Target, an HPr-rel-A system PqqD family protein from Bacteroidota: MLKIKKNIAISDSGFVFDPGTGDSYTLNPTGLEIIQLIKSGKSYEEILQEMSAKYEMDGESFERYFYDFTSMLKQMRLTENHGED

Starting binder, an antibody Fv: VH: EVQLLESGGGLVQPGGSLRLSCGASGFNLEYIAMSWVRQAPQKGLEWVSGISTYRGYTNYADSVKGRFTISRDNSRNTVYLQMNSLRAEDTAIYYCAKLLGFFYIQSHNNDKDPWGQGTLVTVSS VL: DIVMTQSPDSLAVSLGERATINCKSSQSLQRSNSKDLYLAWYQQKPGQPPKVLISWASTRASGVPDRFSGSGSGTDFTLTINSLQAEDVAVYFCQQHYSFPLTFGQGTRLEIK

Backbone model:
Amino acid sequence: MLKIKKNIAISDSGFVFDPGTGDSYTLNPTGLEIIQLIKSGKSYEEILQEMSAKYEMDGESFERYFYDFTSMLKQMRLTENHGED
Amino acid sequence: EVQLLESGGGLVQPGGSLRLSCGASGFNLEYIAMSWVRQAPQKGLEWVSGISTYRGYTNYADSVKGRFTISRDNSRNTVYLQMNSLRAEDTAIYYCAKLLGFFYIQSHNNDKDPWGQGTLVTVSS
Amino acid sequence: DIVMTQSPDSLAVSLGERATINCKSSQSLQRSNSKDLYLAWYQQKPGQPPKVLISWASTRASGVPDRFSGSGSGTDFTLTINSLQAEDVAVYFCQQHYSFPLTFGQGTRLEIK
């Protein structure tokens, strides 16, 4: 289960701040949407259902984009410890 | 610093094969979706292939489908393009670069989107 | 495949003036219920690899000067360079990242008049 660091500040405009590192980031609108769903504790299946229906995207395409995005979050150290998966 | 380096280009006869490599330093390709883009001499850019970080999902331009195979080796921090049944129209400089996706996050501090310098493939008799 | 068409094929603009490059896609680059537009702009200076200028139609990449801006909707997109500088001499490409296969426009060559 992927989790976003608890102390990450995320604005409605897509601005992200990590007070632990002092780093900041910008999300695109769909990136903001997905990170908020992850942060709310929804399962992958719940996120898939909501996002693929909204964007008329098949499950294979969504799976690819979702995990490529969460890989970027891991590289940026915005996720908790990588011990999930 | 973040760098990409393409290698493996050269002169090859039509019908031949080459394997291109894209090595990364300063970041871990395991976490990055990657693509190959080519540019024929004095021409524009053509996207060739892309590879996801997940389950080896790949995509190809129609012009190379069935002849080219993209792959990654995370232990070597390298992405490959195996090119078979090469044709004169495959002559180009080949670049590797980050694959733009549907969801995006940009770091303000150290987010770089490098392209390598490219590697030249010439297919000629 | 989504066809990307740029205009003009080349243009010359005086230093300090505005350059405008247009890009048209054969289908919408906006998914239903999304504000995102899946179009990128690249700059390629002579003898160099391309670099990303703008993604998601209007988001400047890190380090790109404010004089570069992107706009558009649906199928029609514009790259604008306000107050053209000598270092802006390059070929500019648009690219859709909406669906595979990814496709580029044919390029627009920009020169100083």

The site combines helices with a strand edge. Binder residues carry H: (heavy) or L: (light), target residues have no prefix, and numbering is sequential along each chain. CDR-H3 sets H:Phe103 and H:Ile105 against largely nonpolar side chains, then pairs with the backbone of Ser24, Thr26 and Asn28. CDR-H2 meets Glu63, Arg64 and Asp68, while CDR-L1 reaches Thr30 and Tyr55.

Every structure and outcome here is a computed prediction, not a laboratory measurement. Each mutant is built on and compared with the reference, the best design so far.

## Mutant 1: H:33 and H:102

With lysine in place of H:Ala33 and proline in place of H:Phe102, predicted affinity is down. The lysine rests against Asp68. Proline keeps Met57 and Tyr65 but loses Tyr55 and the backbone hydrogen bonds to Asn28 and Thr30, perhaps because its ring constrains the loop. Neither change is kept.

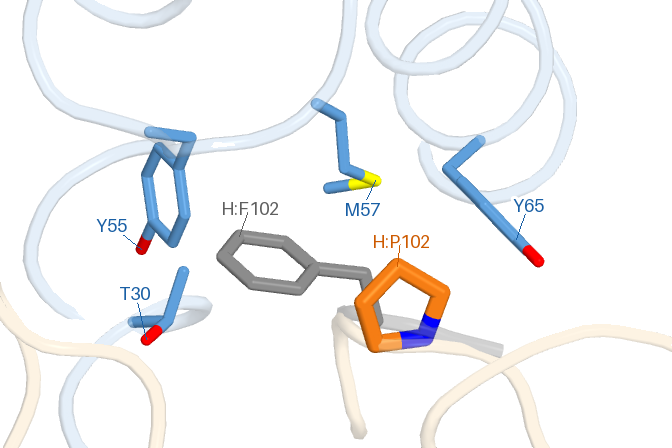
Proline (orange) in place of H:Phe102 (gray), with target residues Thr30, Tyr55, Met57 and Tyr65 (blue). Only one of the repeated predictions is pictured each time, with dashes for its possible hydrogen bonds; some don't hold up in repeat predictions, and the text doesn't count them.

## Mutant 2: H:32 and H:104

Following the change to leucine in place of H:Ile32 and arginine in place of H:Tyr104, the binder is expected to bind more tightly. Leucine only grazes Met72 and Gln75, and arginine repeats the tyrosine's backbone bonds to Asn28. The contacts do not explain the gain. This mutant becomes the reference.

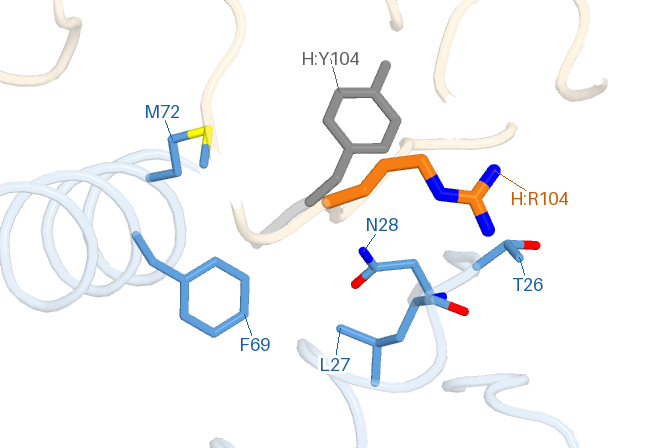
Arginine in place of H:Tyr104, beside Thr26, Leu27 and Asn28.

## Mutant 3: H:31 and H:103

Putting lysine in place of H:Tyr31 and leucine in place of H:Phe103 is predicted to leave the binder less tightly bound. Lysine loses the contact with Lys74, a like charge. Leucine still touches Ile34 and Phe69 but no longer reaches Gly31, Met51, Phe62 or Phe66, suggesting an underfilled pocket. The reference stands.

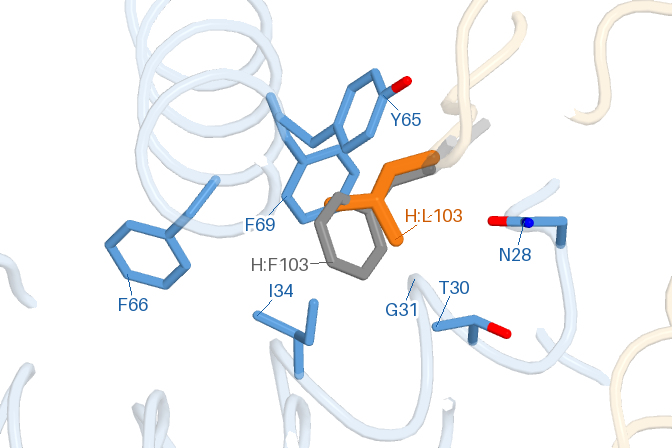
Leucine in place of H:Phe103, among Ile34, Tyr65, Phe66 and Phe69.

## Mutant 4: H:59, H:107 and L:31

With threonine in place of H:Asn59 and aspartate in place of both H:Ser107 and L:Arg31, the modelled hold on the target loosens sharply. Threonine preserves the hydrogen bond to Arg64, and H:Asp107 stays against Tyr25. L:Asp31 keeps Tyr55 but loses Met57. Both carboxylates lie against aromatic residues, where shedding water may be costly. All three changes are dropped.

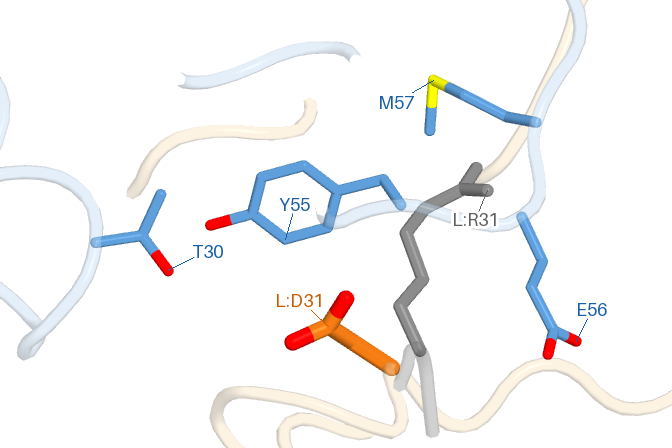
Aspartate in place of L:Arg31, near Tyr55, Glu56 and Met57.

## Mutant 5: H:101 and L:98

The takeaway for valine in place of H:Gly101 and methionine in place of L:Tyr98 is that predicted binding deteriorates. Valine presses on Tyr65, which glycine only brushes, while methionine remains peripheral. H:Phe103 loses Gly31, so the added bulk may nudge the loop. The reference is unchanged.

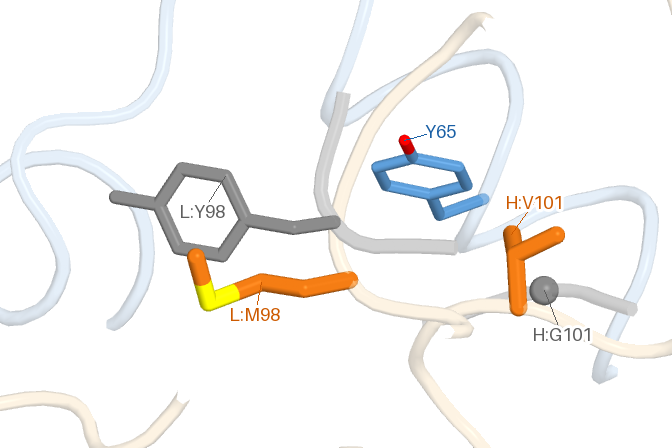
Valine in place of H:Gly101 and methionine in place of L:Tyr98, beside Tyr65.

## Mutant 6: H:31, H:55 and H:101

For threonine in place of H:Tyr31, asparagine in place of H:Arg55 and glutamine in place of H:Gly101, computed affinity is down. Threonine gains a hydrogen bond to Gln75 but gives up the ring's packing against Ser71 and Lys74. Asparagine removes a positive charge near Glu63, and glutamine merely skims Tyr65 and Asp68. The new bond apparently cannot offset the losses, and nothing carries forward.

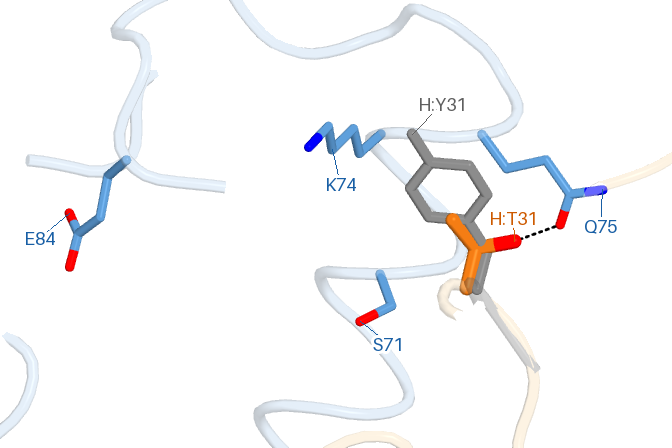
Threonine in place of H:Tyr31, with Ser71, Lys74 and Gln75.

## Mutant 7: L:31 and L:36

Once it has alanine in place of L:Arg31 and leucine in place of L:Asp36, the binder is expected to bind far less tightly. Alanine loses Met57. Leucine retains Pro29 but cannot reproduce the aspartate's hydrogen bonds to Asn28 and Thr30. These lie at the start of a helix, where exposed backbone amides generally favor a carboxylate. Both changes are discarded.

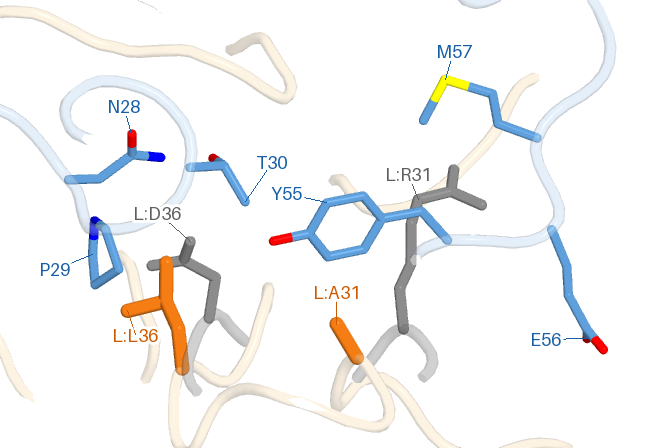
Leucine in place of L:Asp36 and alanine in place of L:Arg31, with Asn28, Thr30, Tyr55 and Met57.

## Mutant 8: H:52, H:103 and L:36

Together, aspartate in place of H:Ser52, asparagine in place of H:Phe103 and tyrosine in place of L:Asp36 leave predicted binding much weaker. No reliable pose emerges, so the new contacts are unknown. Plausible liabilities are an acid facing Asp68, a polar amide in the nonpolar pocket, and the missing carboxylate beside Thr30. The reference remains.

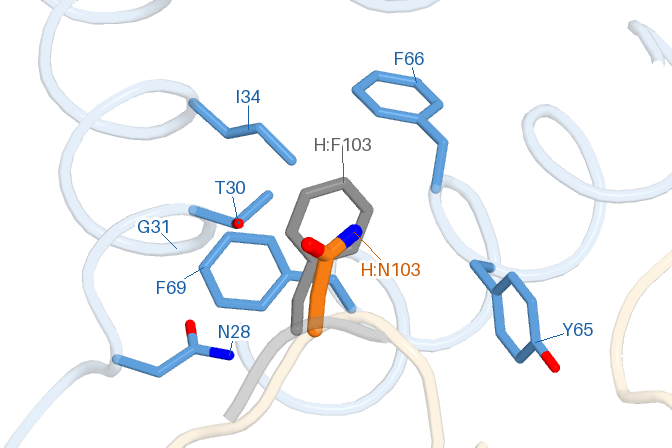
Asparagine in place of H:Phe103, drawn with Ile34, Tyr65, Phe66 and Phe69.

## Mutant 9: H:32, H:51 and H:103

With phenylalanine in place of H:Leu32, leucine in place of H:Ile51 and tyrosine in place of H:Phe103, the computed hold loosens greatly. H:Phe32 makes fuller contact with Met72 and Gln75, while H:Leu51 has no stable partner. Tyrosine occupies the pocket but loses Phe62 and Phe66. Burying its hydroxyl may be costly, although that change is not isolated. None is retained.

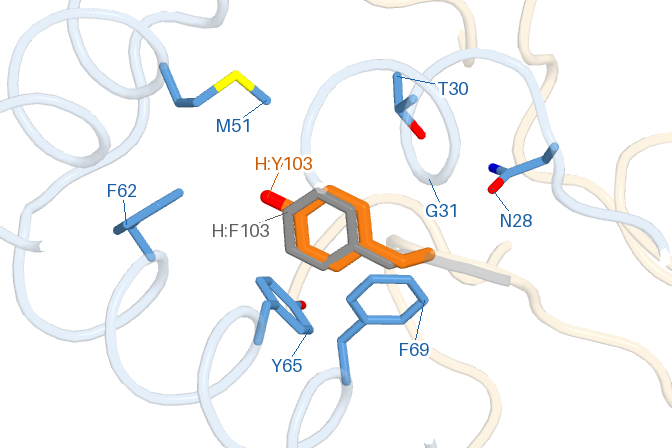
Tyrosine in place of H:Phe103, among Met51, Phe62, Tyr65 and Phe69.

## Mutant 10: H:102 and H:106

The upshot of serine in place of H:Phe102 and methionine in place of H:Gln106 is that modelled binding deteriorates severely. Serine keeps only Tyr65, losing the backbone bond to Asn28. Where glutamine pairs with the Thr26 backbone, methionine instead meets Tyr25, Leu27, Phe69, Met72, Leu73 and Leu78. This is largely the patch H:Ile105 covers in the reference, suggesting that the loop slips out of register. The mutant is set aside.

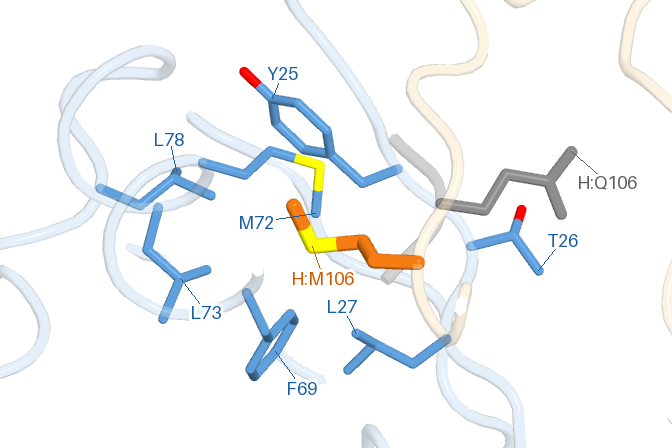
Methionine in place of H:Gln106, with the reference overlaid on the new pose near Tyr25, Leu27, Phe69 and Met72.

## Mutant 11: H:51, H:107 and H:108

For glycine in place of both H:Ile51 and H:His108, and isoleucine in place of H:Ser107, predicted affinity is far down. Isoleucine adds a contact with Met76. H:Gly108 keeps the backbone pairing with Ser24 but forfeits histidine's packing against Phe15 and Tyr25 and its side-chain bonds to Ser24 and Thr26. H:Ile51 hardly meets the target, so any effect there is probably indirect. The reference stands.

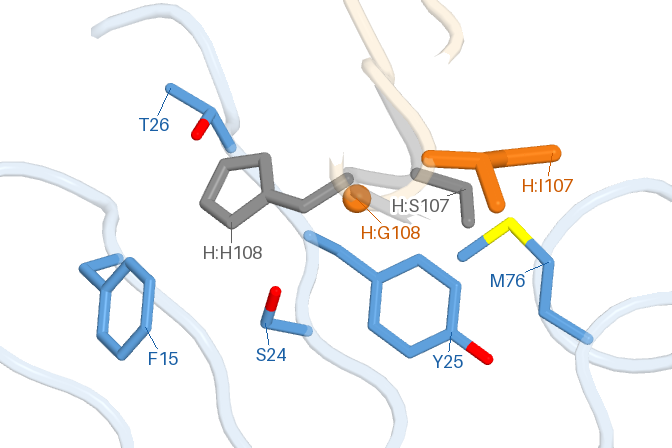
Glycine in place of H:His108 and isoleucine in place of H:Ser107, with Phe15, Ser24, Tyr25 and Met76.

## Mutant 12: L:31, L:33 and L:100

Following the change to glycine in place of L:Arg31, valine in place of L:Asn33 and tyrosine in place of L:Phe100, the binder is expected to bind less tightly. Valine still meets Lys54, and tyrosine still covers Arg64 and Tyr65. Glycine loses Met57 and most of the contact with Tyr55, a possible source of the decline. These changes are not kept.

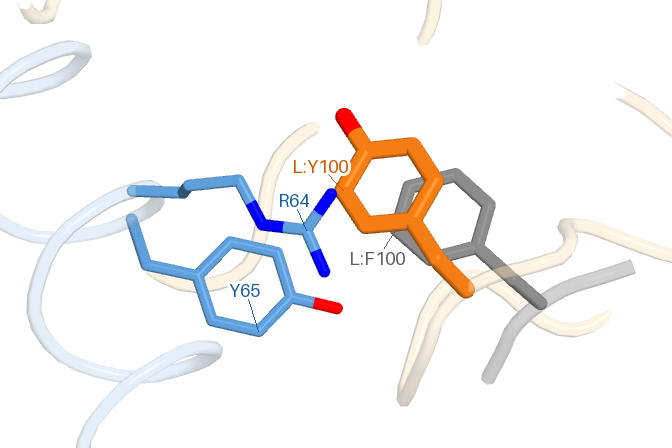
Tyrosine in place of L:Phe100, beside Arg64 and Tyr65.

## Mutant 13: H:57, H:108 and L:36

Putting asparagine in place of both H:Tyr57 and L:Asp36, and tyrosine in place of H:His108, is predicted to leave the binder far less tightly bound. H:Asn57 falls short of Glu63 and Arg64. H:Tyr108 lies along the strand without histidine's side-chain hydrogen bonds. L:Asn36 leaves Asn28 and Thr30 for Tyr55, hinting that charge matters there. Any of these losses could contribute, and the reference remains.

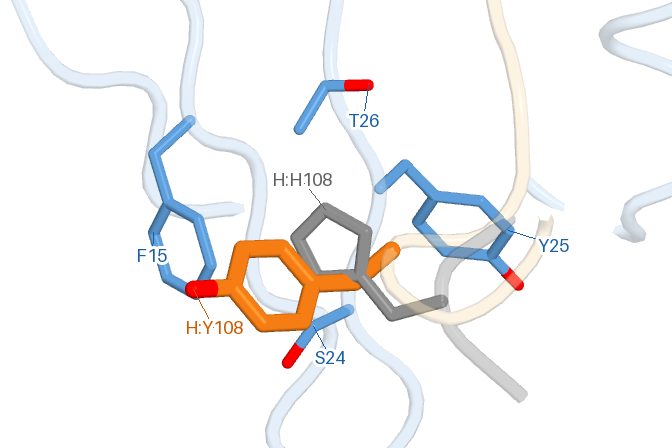
Tyrosine in place of H:His108, with Phe15, Ser24, Tyr25 and Thr26.

## Mutant 14: L:32 and L:36

With lysine in place of L:Ser32 and glutamate in place of L:Asp36, the modelled hold tightens. Lysine forms a salt bridge with Glu56, which serine scarcely reaches, while glutamate preserves the hydrogen bonds to Asn28 and Thr30. The pair plausibly succeeds by adding a charge interaction while keeping the carboxylate at the helix start. This mutant becomes the reference.

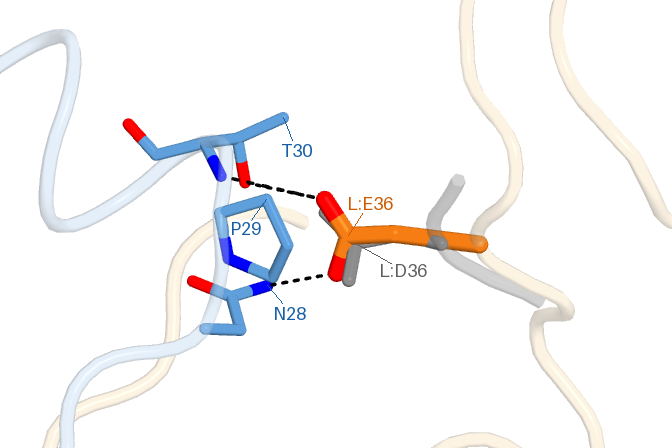
Glutamate in place of L:Asp36, beside Asn28, Pro29 and Thr30.

## Mutant 15: H:99, H:102 and L:31

The takeaway for glutamate in place of H:Leu99, isoleucine in place of H:Phe102 and leucine in place of L:Arg31 is that predicted binding improves. H:Glu99 turns a position with no steady contact into a salt bridge with Arg64, despite the like charge of Asp68 nearby. H:Ile102 loses Thr30 and Tyr55 but keeps Met57, Tyr65 and the backbone bond to Asn28. L:Leu31 retains Tyr55 and loses Met57, which L:Tyr98 now touches. The bridge may outweigh the lost contacts, though the effects cannot be separated. All three changes are kept.

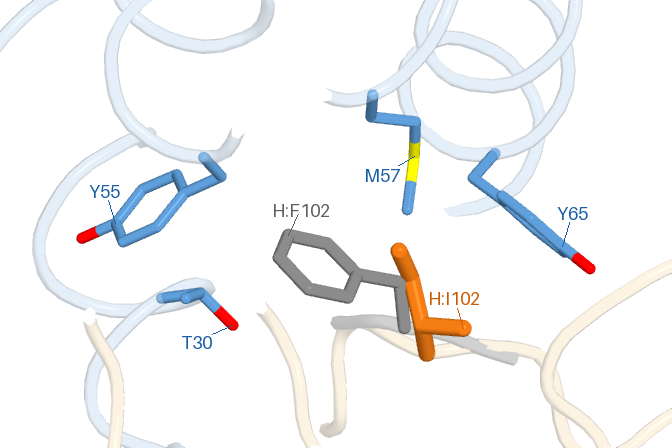
Isoleucine in place of H:Phe102, with Thr30, Tyr55, Met57 and Tyr65.

## The resulting design

Mutant 15 is the best design overall: VH: EVQLLESGGGLVQPGGSLRLSCGASGFNLEYLAMSWVRQAPQKGLEWVSGISTYRGYTNYADSVKGRFTISRDNSRNTVYLQMNSLRAEDTAIYYCAKELGIFRIQSHNNDKDPWGQGTLVTVSS VL: DIVMTQSPDSLAVSLGERATINCKSSQSLQLKNSKELYLAWYQQKPGQPPKVLISWASTRASGVPDRFSGSGSGTDFTLTINSLQAEDVAVYFCQQHYSFPLTFGQGTRLEIK

It carries H:Leu32, H:Glu99, H:Ile102, H:Arg104, L:Leu31, L:Lys32 and L:Glu36. Its interface is modelled with confidence, and its predicted binding is far better than that of the starting binder.

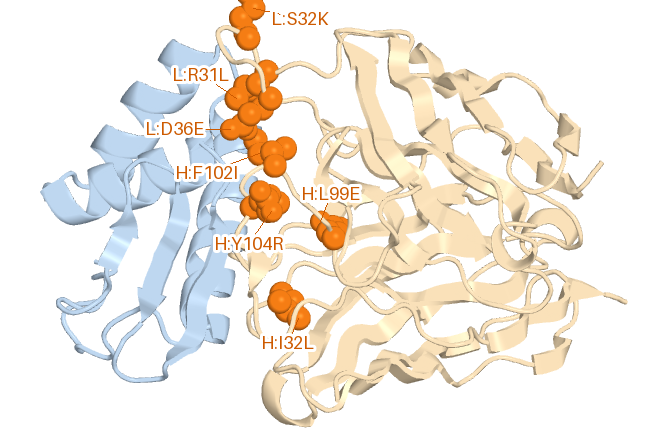
The final complex, with the target pale blue, the binder pale orange and the changed side chains as orange spheres.

## What the target asks of a binder

Because every mutant combines changes, preferences at single positions are inferences. The predictions favor a nonpolar center: phenylalanine at H:103, a hydrophobic residue at H:102 that preserves the backbone bond to Asn28, and isoleucine at H:105, although that position is never varied. Around it they favor histidine at H:108 on the strand edge, a carboxylate at L:36, tyrosine at H:31 and enough side chain at L:31 to cover Tyr55. H:Ser52 and H:Thr53 supply hydroxyls to Asp68, while L:Lys32 and H:Glu99 complement the charges of Glu56 and Arg64.

The predictions disfavor designs with a smaller or more polar residue at H:103, proline or serine at H:102, added bulk at H:101 or a neutral residue at L:36, as well as those that disturb the hydrogen bonds between CDR-H3 and the strand.